Design review of a minibinder against a Rhodospirillales PAS domain-containing protein

The target was a PAS domain-containing protein from Rhodospirillales, possibly a single domain of it.

Target sequence: MNRALMRIADYMAGRKHRSEIDPIEIDPDLLPHLFLIDVLREAASPTPRLRIRLTGTALDQAFGRSVKGHPLEEFMHGPRSADVLDAFRACATNHVPIWMRQIVEIRDKPARYVEGVVFHLDPDVICGGLILGEMTTKNPASSFEKRFLST

Starting binder sequence: HKTRLRISLEDLEKDLNEMLSLPGKDIDPLEFAFAQNAYESLKPVIDQGTGEDKKLFRDAGKKIKKIKRMMQ

Modelled complex:
Amino acid sequence: MNRALMRIADYMAGRKHRSEIDPIEIDPDLLPHLFLIDVLREAASPTPRLRIRLTGTALDQAFGRSVKGHPLEEFMHGPRSADVLDAFRACATNHVPIWMRQIVEIRDKPARYVEGVVFHLDPDVICGGLILGEMTTKNPASSFEKRFLST
Amino acid sequence: HKTRLRISLEDLEKDLNEMLSLPGKDIDPLEFAFAQNAYESLKPVIDQGTGEDKKLFRDAGKKIKKIKRMMQ
């Protein structure tokens, strides 16, 4: 696990409610990698909708634009992105923290290494962090990996 | 059309204006921390901006100070 993501996960561990997140307690060098996602539940749908509420500056730079207020699905296209989206949905549905990594392809750009952690918080949000990197050498694992985190 | 600096400044302005429209007790401290971080990330590069970019940056600084007072 990336060291910045370990620090984010350590901060989030044991916290269950959005009100327990105090920005004074969060190291400012972690904020560029943080995000907050609204979980929108509809009675007729078993799958919650995910709306981006806040993204750190490193994430905005990686997407090349502001993504605040948009559906997460809008930025998660292609077959390799579906696993990442499903992990966010699993976190929202099961209220369990998840670590994930994947190699993603962005249009007209080199493949990128994506690693993240996601946590569900009451009343109904996902808070977490993402690290995006460039692929510089051949990787033996090009597939998606996820791991449920304890407590 | 627009530079990356201008886009960042306009996004920051939108976020700060939204927070300014709320009572201080309703302003999300995490959202404000993100806005402050975005403001600080622009300091090293604002000298490369136009006069309008620099005005937007100064205005954002004033809005941040006002929001701080509203949240106390």

All structures and binding effects described here were predicted by computation, and none was measured in a laboratory.

The first design made the replacement A38K in the binder's second helix, where Ala38 only grazed the target's Thr57. It was predicted to bind better than the starting sequence and became the baseline. Lys38 packed against Thr57 and formed a salt bridge with the target's Asp60. The longer side chain probably helped by reaching a helix that alanine could hardly touch and bringing a complementary charge to it.

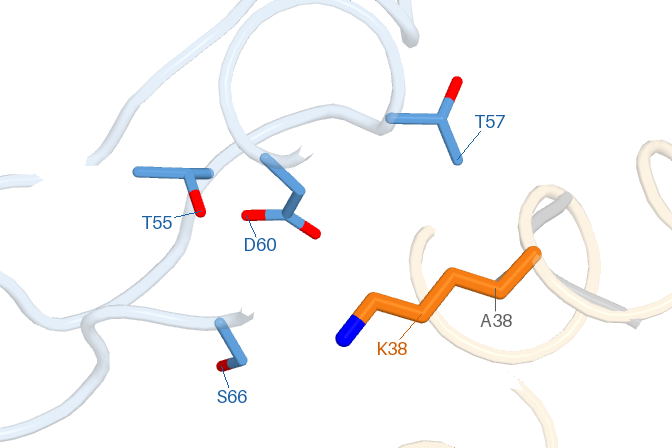
A38K with target Thr55, Thr57, Asp60 and Ser66, showing the old side chain in gray, the new one in orange and target residues in blue. Here and below, any dashes link polar atoms that lie close in one sampled model; some don't hold up in repeat predictions, and the text doesn't count them.

K38Y exchanged that lysine, with its contacts to the target's Thr57 and Asp60, for an aromatic residue. The predicted effect was strongly negative, and Lys38 was kept. The complex could not be modelled with confidence. Tyrosine cannot form the salt bridge, and its rigid ring may also have fitted poorly where a flexible chain had lain.

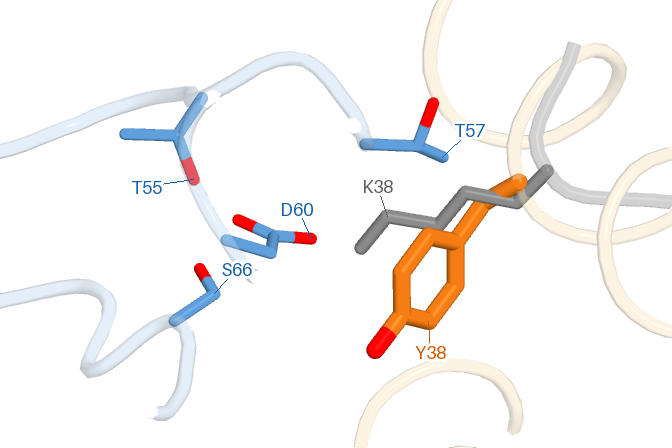
K38Y with target Thr55, Thr57, Asp60 and Ser66.

E18G removed a side chain from the binder's first helix that had formed a salt bridge with the target's Lys68. Predicted binding was essentially unchanged, and the baseline stood. Gly18 made no consistent contact with the target. The bridge apparently contributed little, as is common for charge pairs that must compete with water.

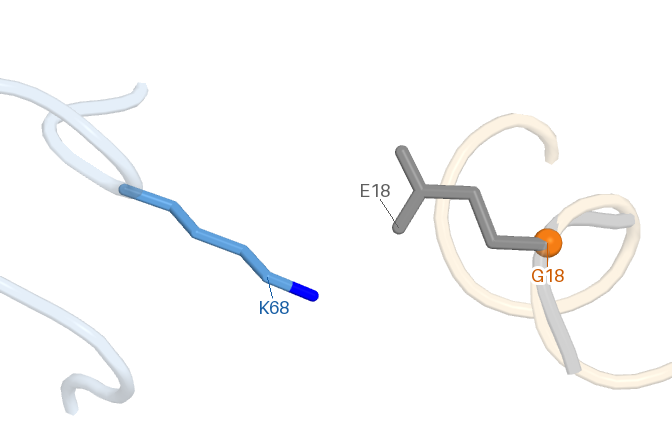
E18G with target Lys68.

In the second helix, A33G took away the methyl group with which Ala33 rested against the target's Pro23. This design was inferior by the score and was set aside. Gly33 hardly reached Pro23, and the binder shifted. Its Pro29, Leu30 and Phe34 lost packing against the target's Pro23, Leu54 and Thr55, respectively. Meanwhile, binder Asp15 met target Lys68, and binder Asp11 hydrogen-bonded to target Ser66 but approached the like-charged Asp60. The methyl group probably helped seat the helix, which glycine may also have made less stable.

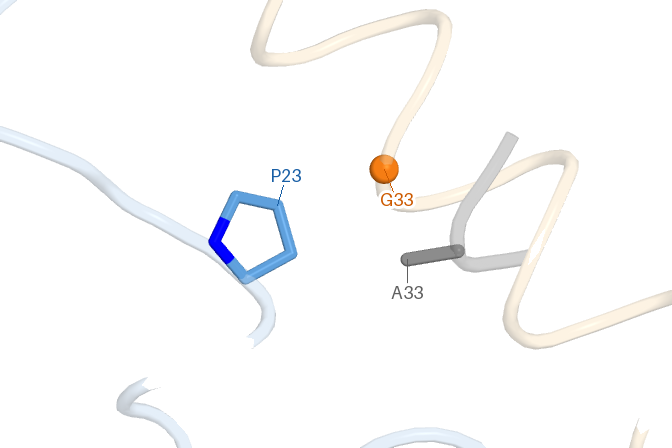
A33G with target Pro23.

L30I changed the shape of a binder side chain that packed against the target's Ile21 and Leu54. The modelled interface deteriorated, so leucine stayed. Ile30 still touched Ile21 but traded Leu54 for Pro23. Isoleucine branches closer to the backbone, which likely kept it from reaching the strand that carries Leu54, despite being just as large and hydrophobic.

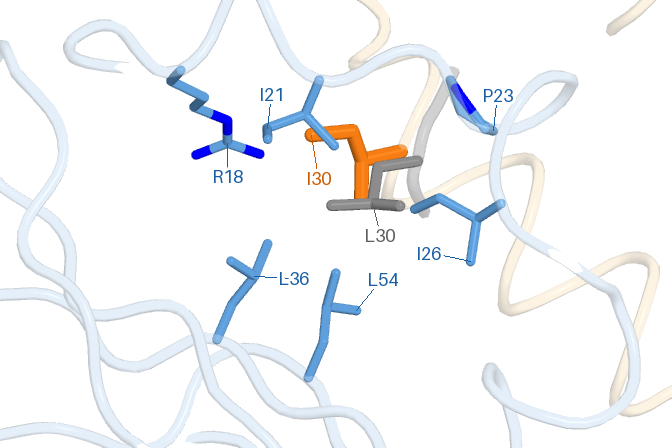
L30I with target Arg18, Ile21, Pro23, Leu36 and Leu54.

N37K put a long, positive side chain in place of the binder's Asn37, which lay against the target's Leu31. The design was predicted to bind more weakly and was dropped. Its placement on the target was uncertain, leaving no dependable contacts to read. Lysine may have been too long for the site, or its charge poorly suited to a hydrophobic neighbor.

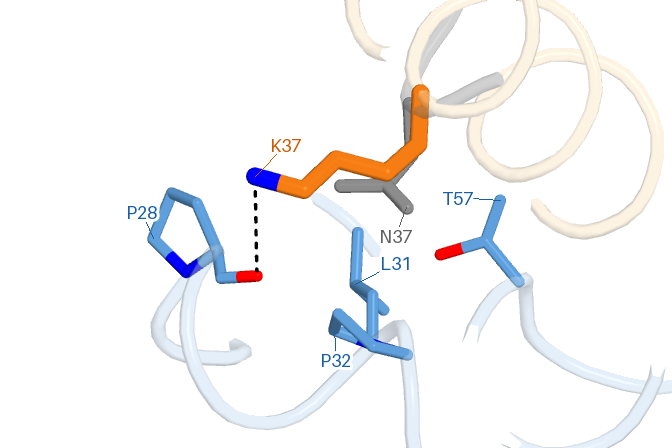
N37K with target Pro28, Leu31, Pro32 and Thr57.

R4E reversed a charge near the start of the binder, where Arg4 only brushed the target's Gln61 and Gly64 in the baseline. The predicted effect was neutral, and arginine was retained. Glu4 had no persistent partner on the target. Tolerance of opposite charges suggested that this position lay at the margin of the interface.

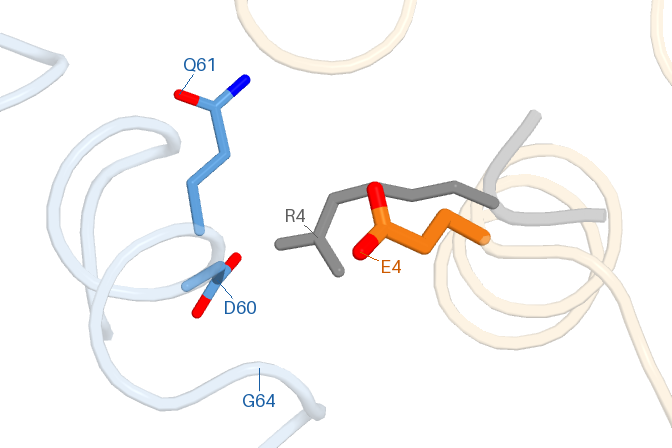
R4E with target Asp60, Gln61 and Gly64.

F34Y added a hydroxyl group to the binder's Phe34, whose ring packed against the target's Leu34, Leu54, Thr55 and Gly56. It was predicted to bind much worse, leaving the baseline as it was. No reliable binding arrangement emerged. The ring occupied a largely hydrophobic patch, which probably offered neither room nor a hydrogen-bonding partner for the added group.

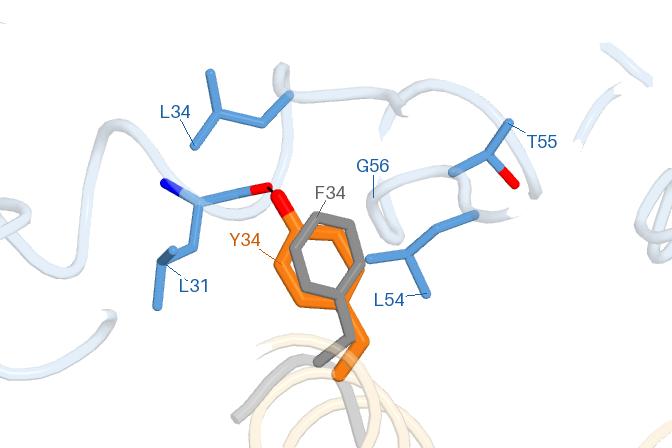
F34Y with target Leu31, Leu34, Leu54, Thr55 and Gly56.

E31L made the binder's Glu31 hydrophobic. The glutamate had packed against the target's Leu54 and formed salt bridges with its Arg53 and Lys68. The modelled interface deteriorated sharply, and the replacement was discarded. The binder no longer had a well-defined position on the target. A purely nonpolar side chain may have been unsuitable so close to charged groups that need water or polar partners.

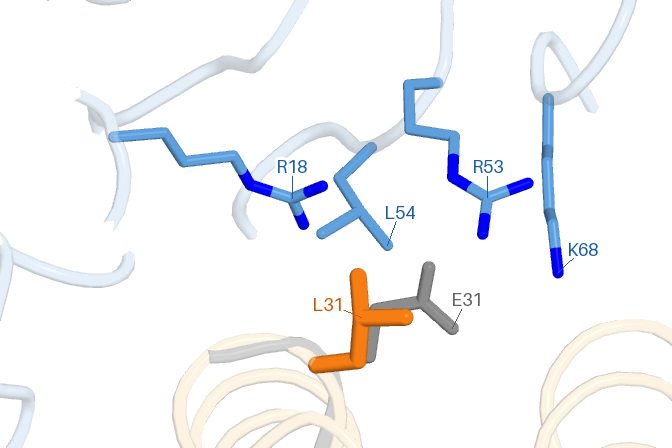
E31L with target Arg18, Arg53, Leu54 and Lys68.

N37L offered the target's Leu31 a hydrophobic neighbor in place of the binder's Asn37. The design was predicted to bind worse and was not carried forward. As with lysine, the modelled complex was unreliable. Charge alone therefore seemed an unlikely explanation for the earlier result, and the site may instead have needed asparagine's compact shape or its polar amide.

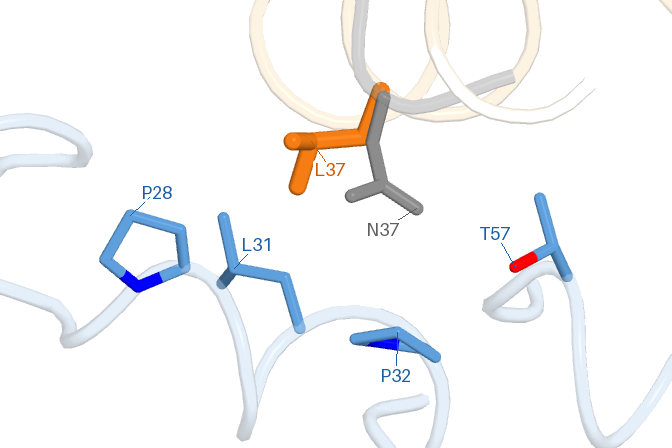
N37L with target Pro28, Leu31, Pro32 and Thr57.

A33M enlarged the binder's Ala33 at its contact with the target's Pro23. The predicted effect was negative, and alanine remained. Met33 packed against both Pro23 and the target's Leu31, but the binder's Leu30 lost touch with the target's Ile21. The added bulk may have disturbed neighboring packing. Together with the glycine result, this suggested a space suited to about a methyl group.

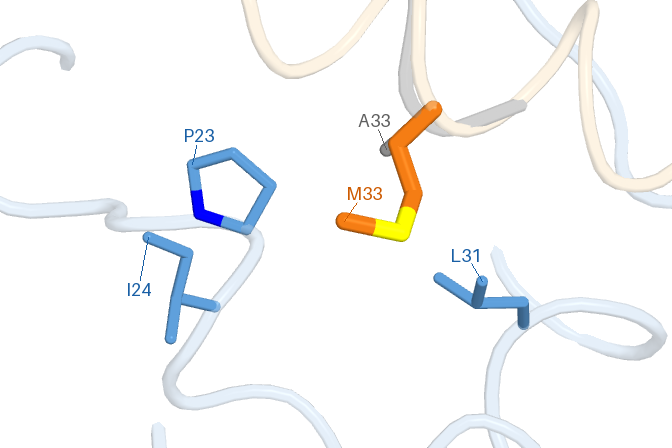
A33M with target Pro23, Ile24 and Leu31.

K38L removed the charge from the binder's Lys38, which packed on the target's Thr57 and paired with its Asp60. By the score, this design was inferior to the baseline, which was kept. Leu38 preserved the Thr57 contact but could not form the salt bridge, and a new hydrogen bond from binder Asp11 to target Ser66 did not make up the difference. The comparison pointed to charge as an important part of lysine's contribution.

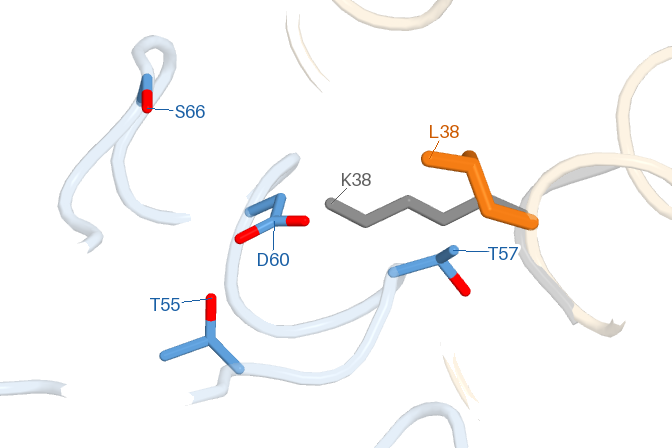
K38L with target Thr55, Thr57, Asp60 and Ser66.

F34L substituted a smaller aliphatic side chain for the binder's ring that lay over the target's Leu34, Leu54, Thr55 and Gly56. It was predicted to bind more tightly, and the baseline now carried A38K+F34L. The binder's new Leu34 packed against the target's Leu31 and Gly56. Elsewhere, binder Asp11 gained a hydrogen bond to the backbone of target Ser66, while binder Leu30 lost its contact with target Ile21. Leucine may have let the helix settle more comfortably, consistent with a hydrophobic site too tight for tyrosine.

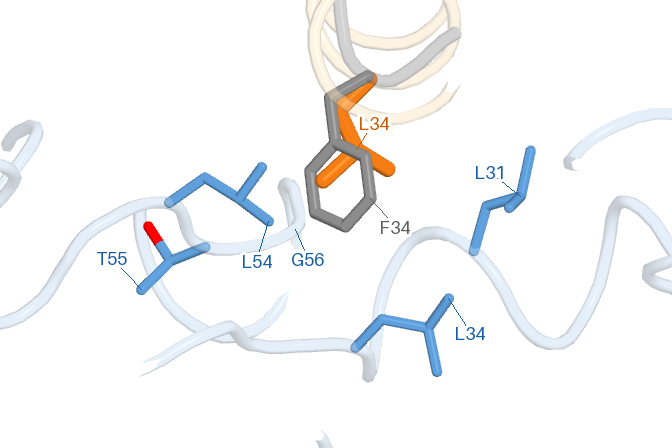
F34L with target Leu31, Leu34, Leu54, Thr55 and Gly56.

E31R reversed the charge of the binder's Glu31, which in this baseline packed against the target's Leu54 and formed a salt bridge with its Lys68. The modelled interface improved greatly, making A38K+F34L+E31R the baseline. Arg31 kept the Leu54 packing but placed a positive charge near Lys68. The binder's Asn37 gained packing against the target's Leu31 and lost a hydrogen bond to its Thr57. These contacts did not explain so large a gain. Glutamate and arginine both offer a nonpolar stem with a water-loving tip, which leucine lacks, so that combination may have mattered more than pairing with Lys68.

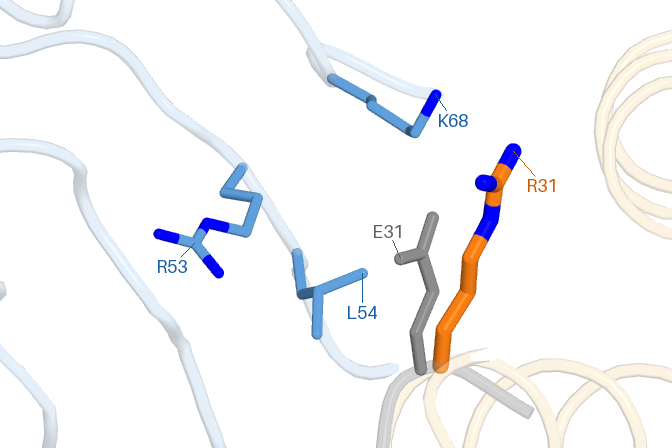
E31R with target Arg53, Leu54 and Lys68.

N37Y introduced an aromatic ring where the binder's Asn37 now packed against the target's Leu31 and Pro32. The design was predicted to bind far more weakly, and asparagine was retained. The prediction did not settle on a trustworthy complex. Lysine, leucine and tyrosine differ in chemistry but are all larger than asparagine, so limited room was a plausible common cause.

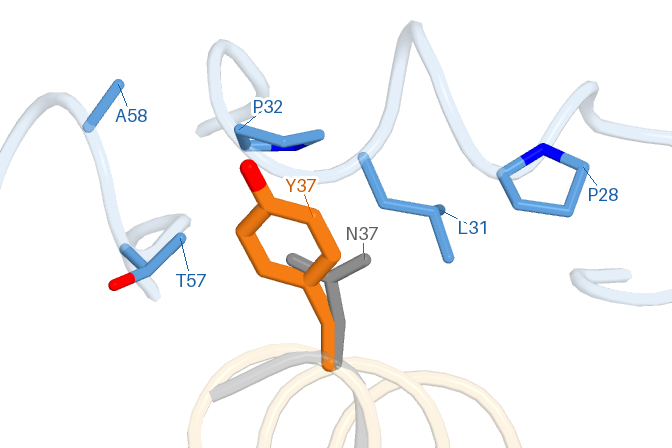
N37Y, laid onto the baseline's pose, with target Pro28, Leu31, Pro32, Thr57 and Ala58.

L30I was then tested on the updated baseline, in which the binder's Leu30 packed against the target's Arg18 and Leu54. The predicted effect was strongly negative, and Leu30 stayed. This time the binder could not be placed reliably. Leucine had touched Leu54 in both baselines, supporting the inference that its particular reach and branching suited the site.

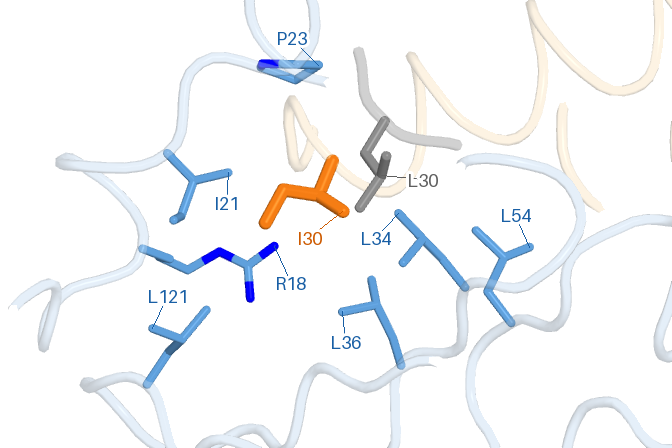
L30I with target Arg18, Ile21, Pro23, Leu34, Leu36 and Leu54.

K38L was also repeated on this baseline, where the binder's Lys38 still contacted the target's Thr57 and Asp60. The design was markedly inferior by the score and was not kept. Again Leu38 held on to Thr57 without the salt bridge, reinforcing the likely value of a positive charge facing Asp60. The contacts did not show why the penalty was larger here.

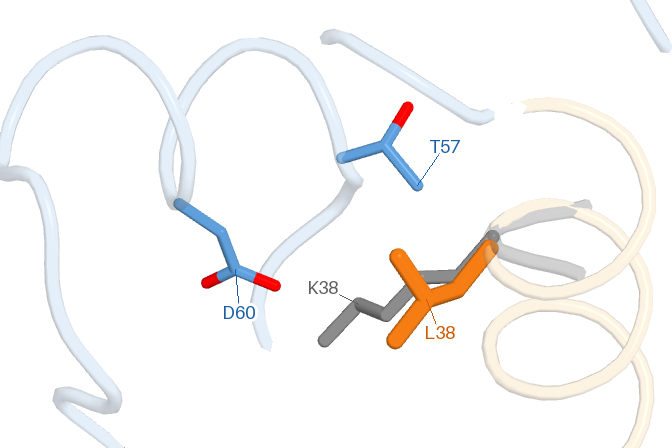
K38L with target Thr57 and Asp60.

The best design overall was A38K+F34L+E31R. It was predicted to bind much better than the starting sequence, and its interface was modelled with confidence.

Final binder sequence: HKTRLRISLEDLEKDLNEMLSLPGKDIDPLRFALAQNKYESLKPVIDQGTGEDKKLFRDAGKKIKKIKRMMQ

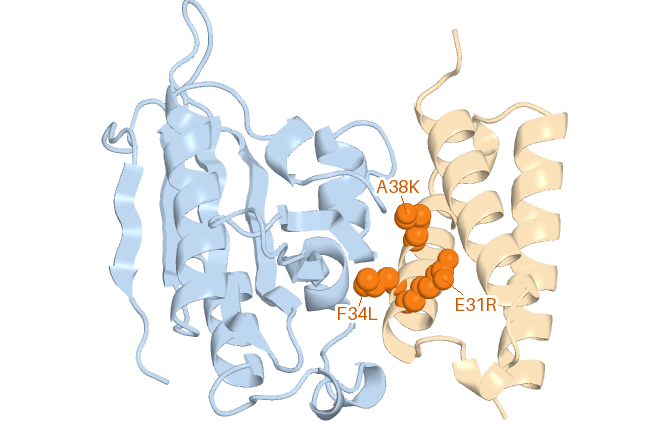
The final complex, with the target in pale blue, the binder in pale orange and the side chains at positions 31, 34 and 38 as orange spheres.

For this target, the predictions favored an interface carried by the binder's second helix, with closely fitted side chains at its center. They favored leucine at position 30 against the target's Arg18 and Leu54, alanine at 33 against its Pro23, leucine at 34 against its Leu31 and Leu54, and compact, polar asparagine at 37 against its Leu31 and Pro32. Position 38 did best with lysine, lying along the target's Thr57 and pairing with its Asp60. Position 31 did best with arginine over the target's Leu54, although the reason remained unclear given the nearby Lys68.

The binder's Arg4 and Glu18 tolerated the replacements tried and appeared secondary. Other contacts in the final model were not tested directly, including binder Ile7 and Asp11 with target Arg65, binder Asp28 with target Arg18, and binder Pro29 with target Pro23. The predictions argued against isoleucine at 30, leucine at 31, shrinking or enlarging the side chain at 33, tyrosine at 34, larger residues at 37 and giving up the positive charge at 38.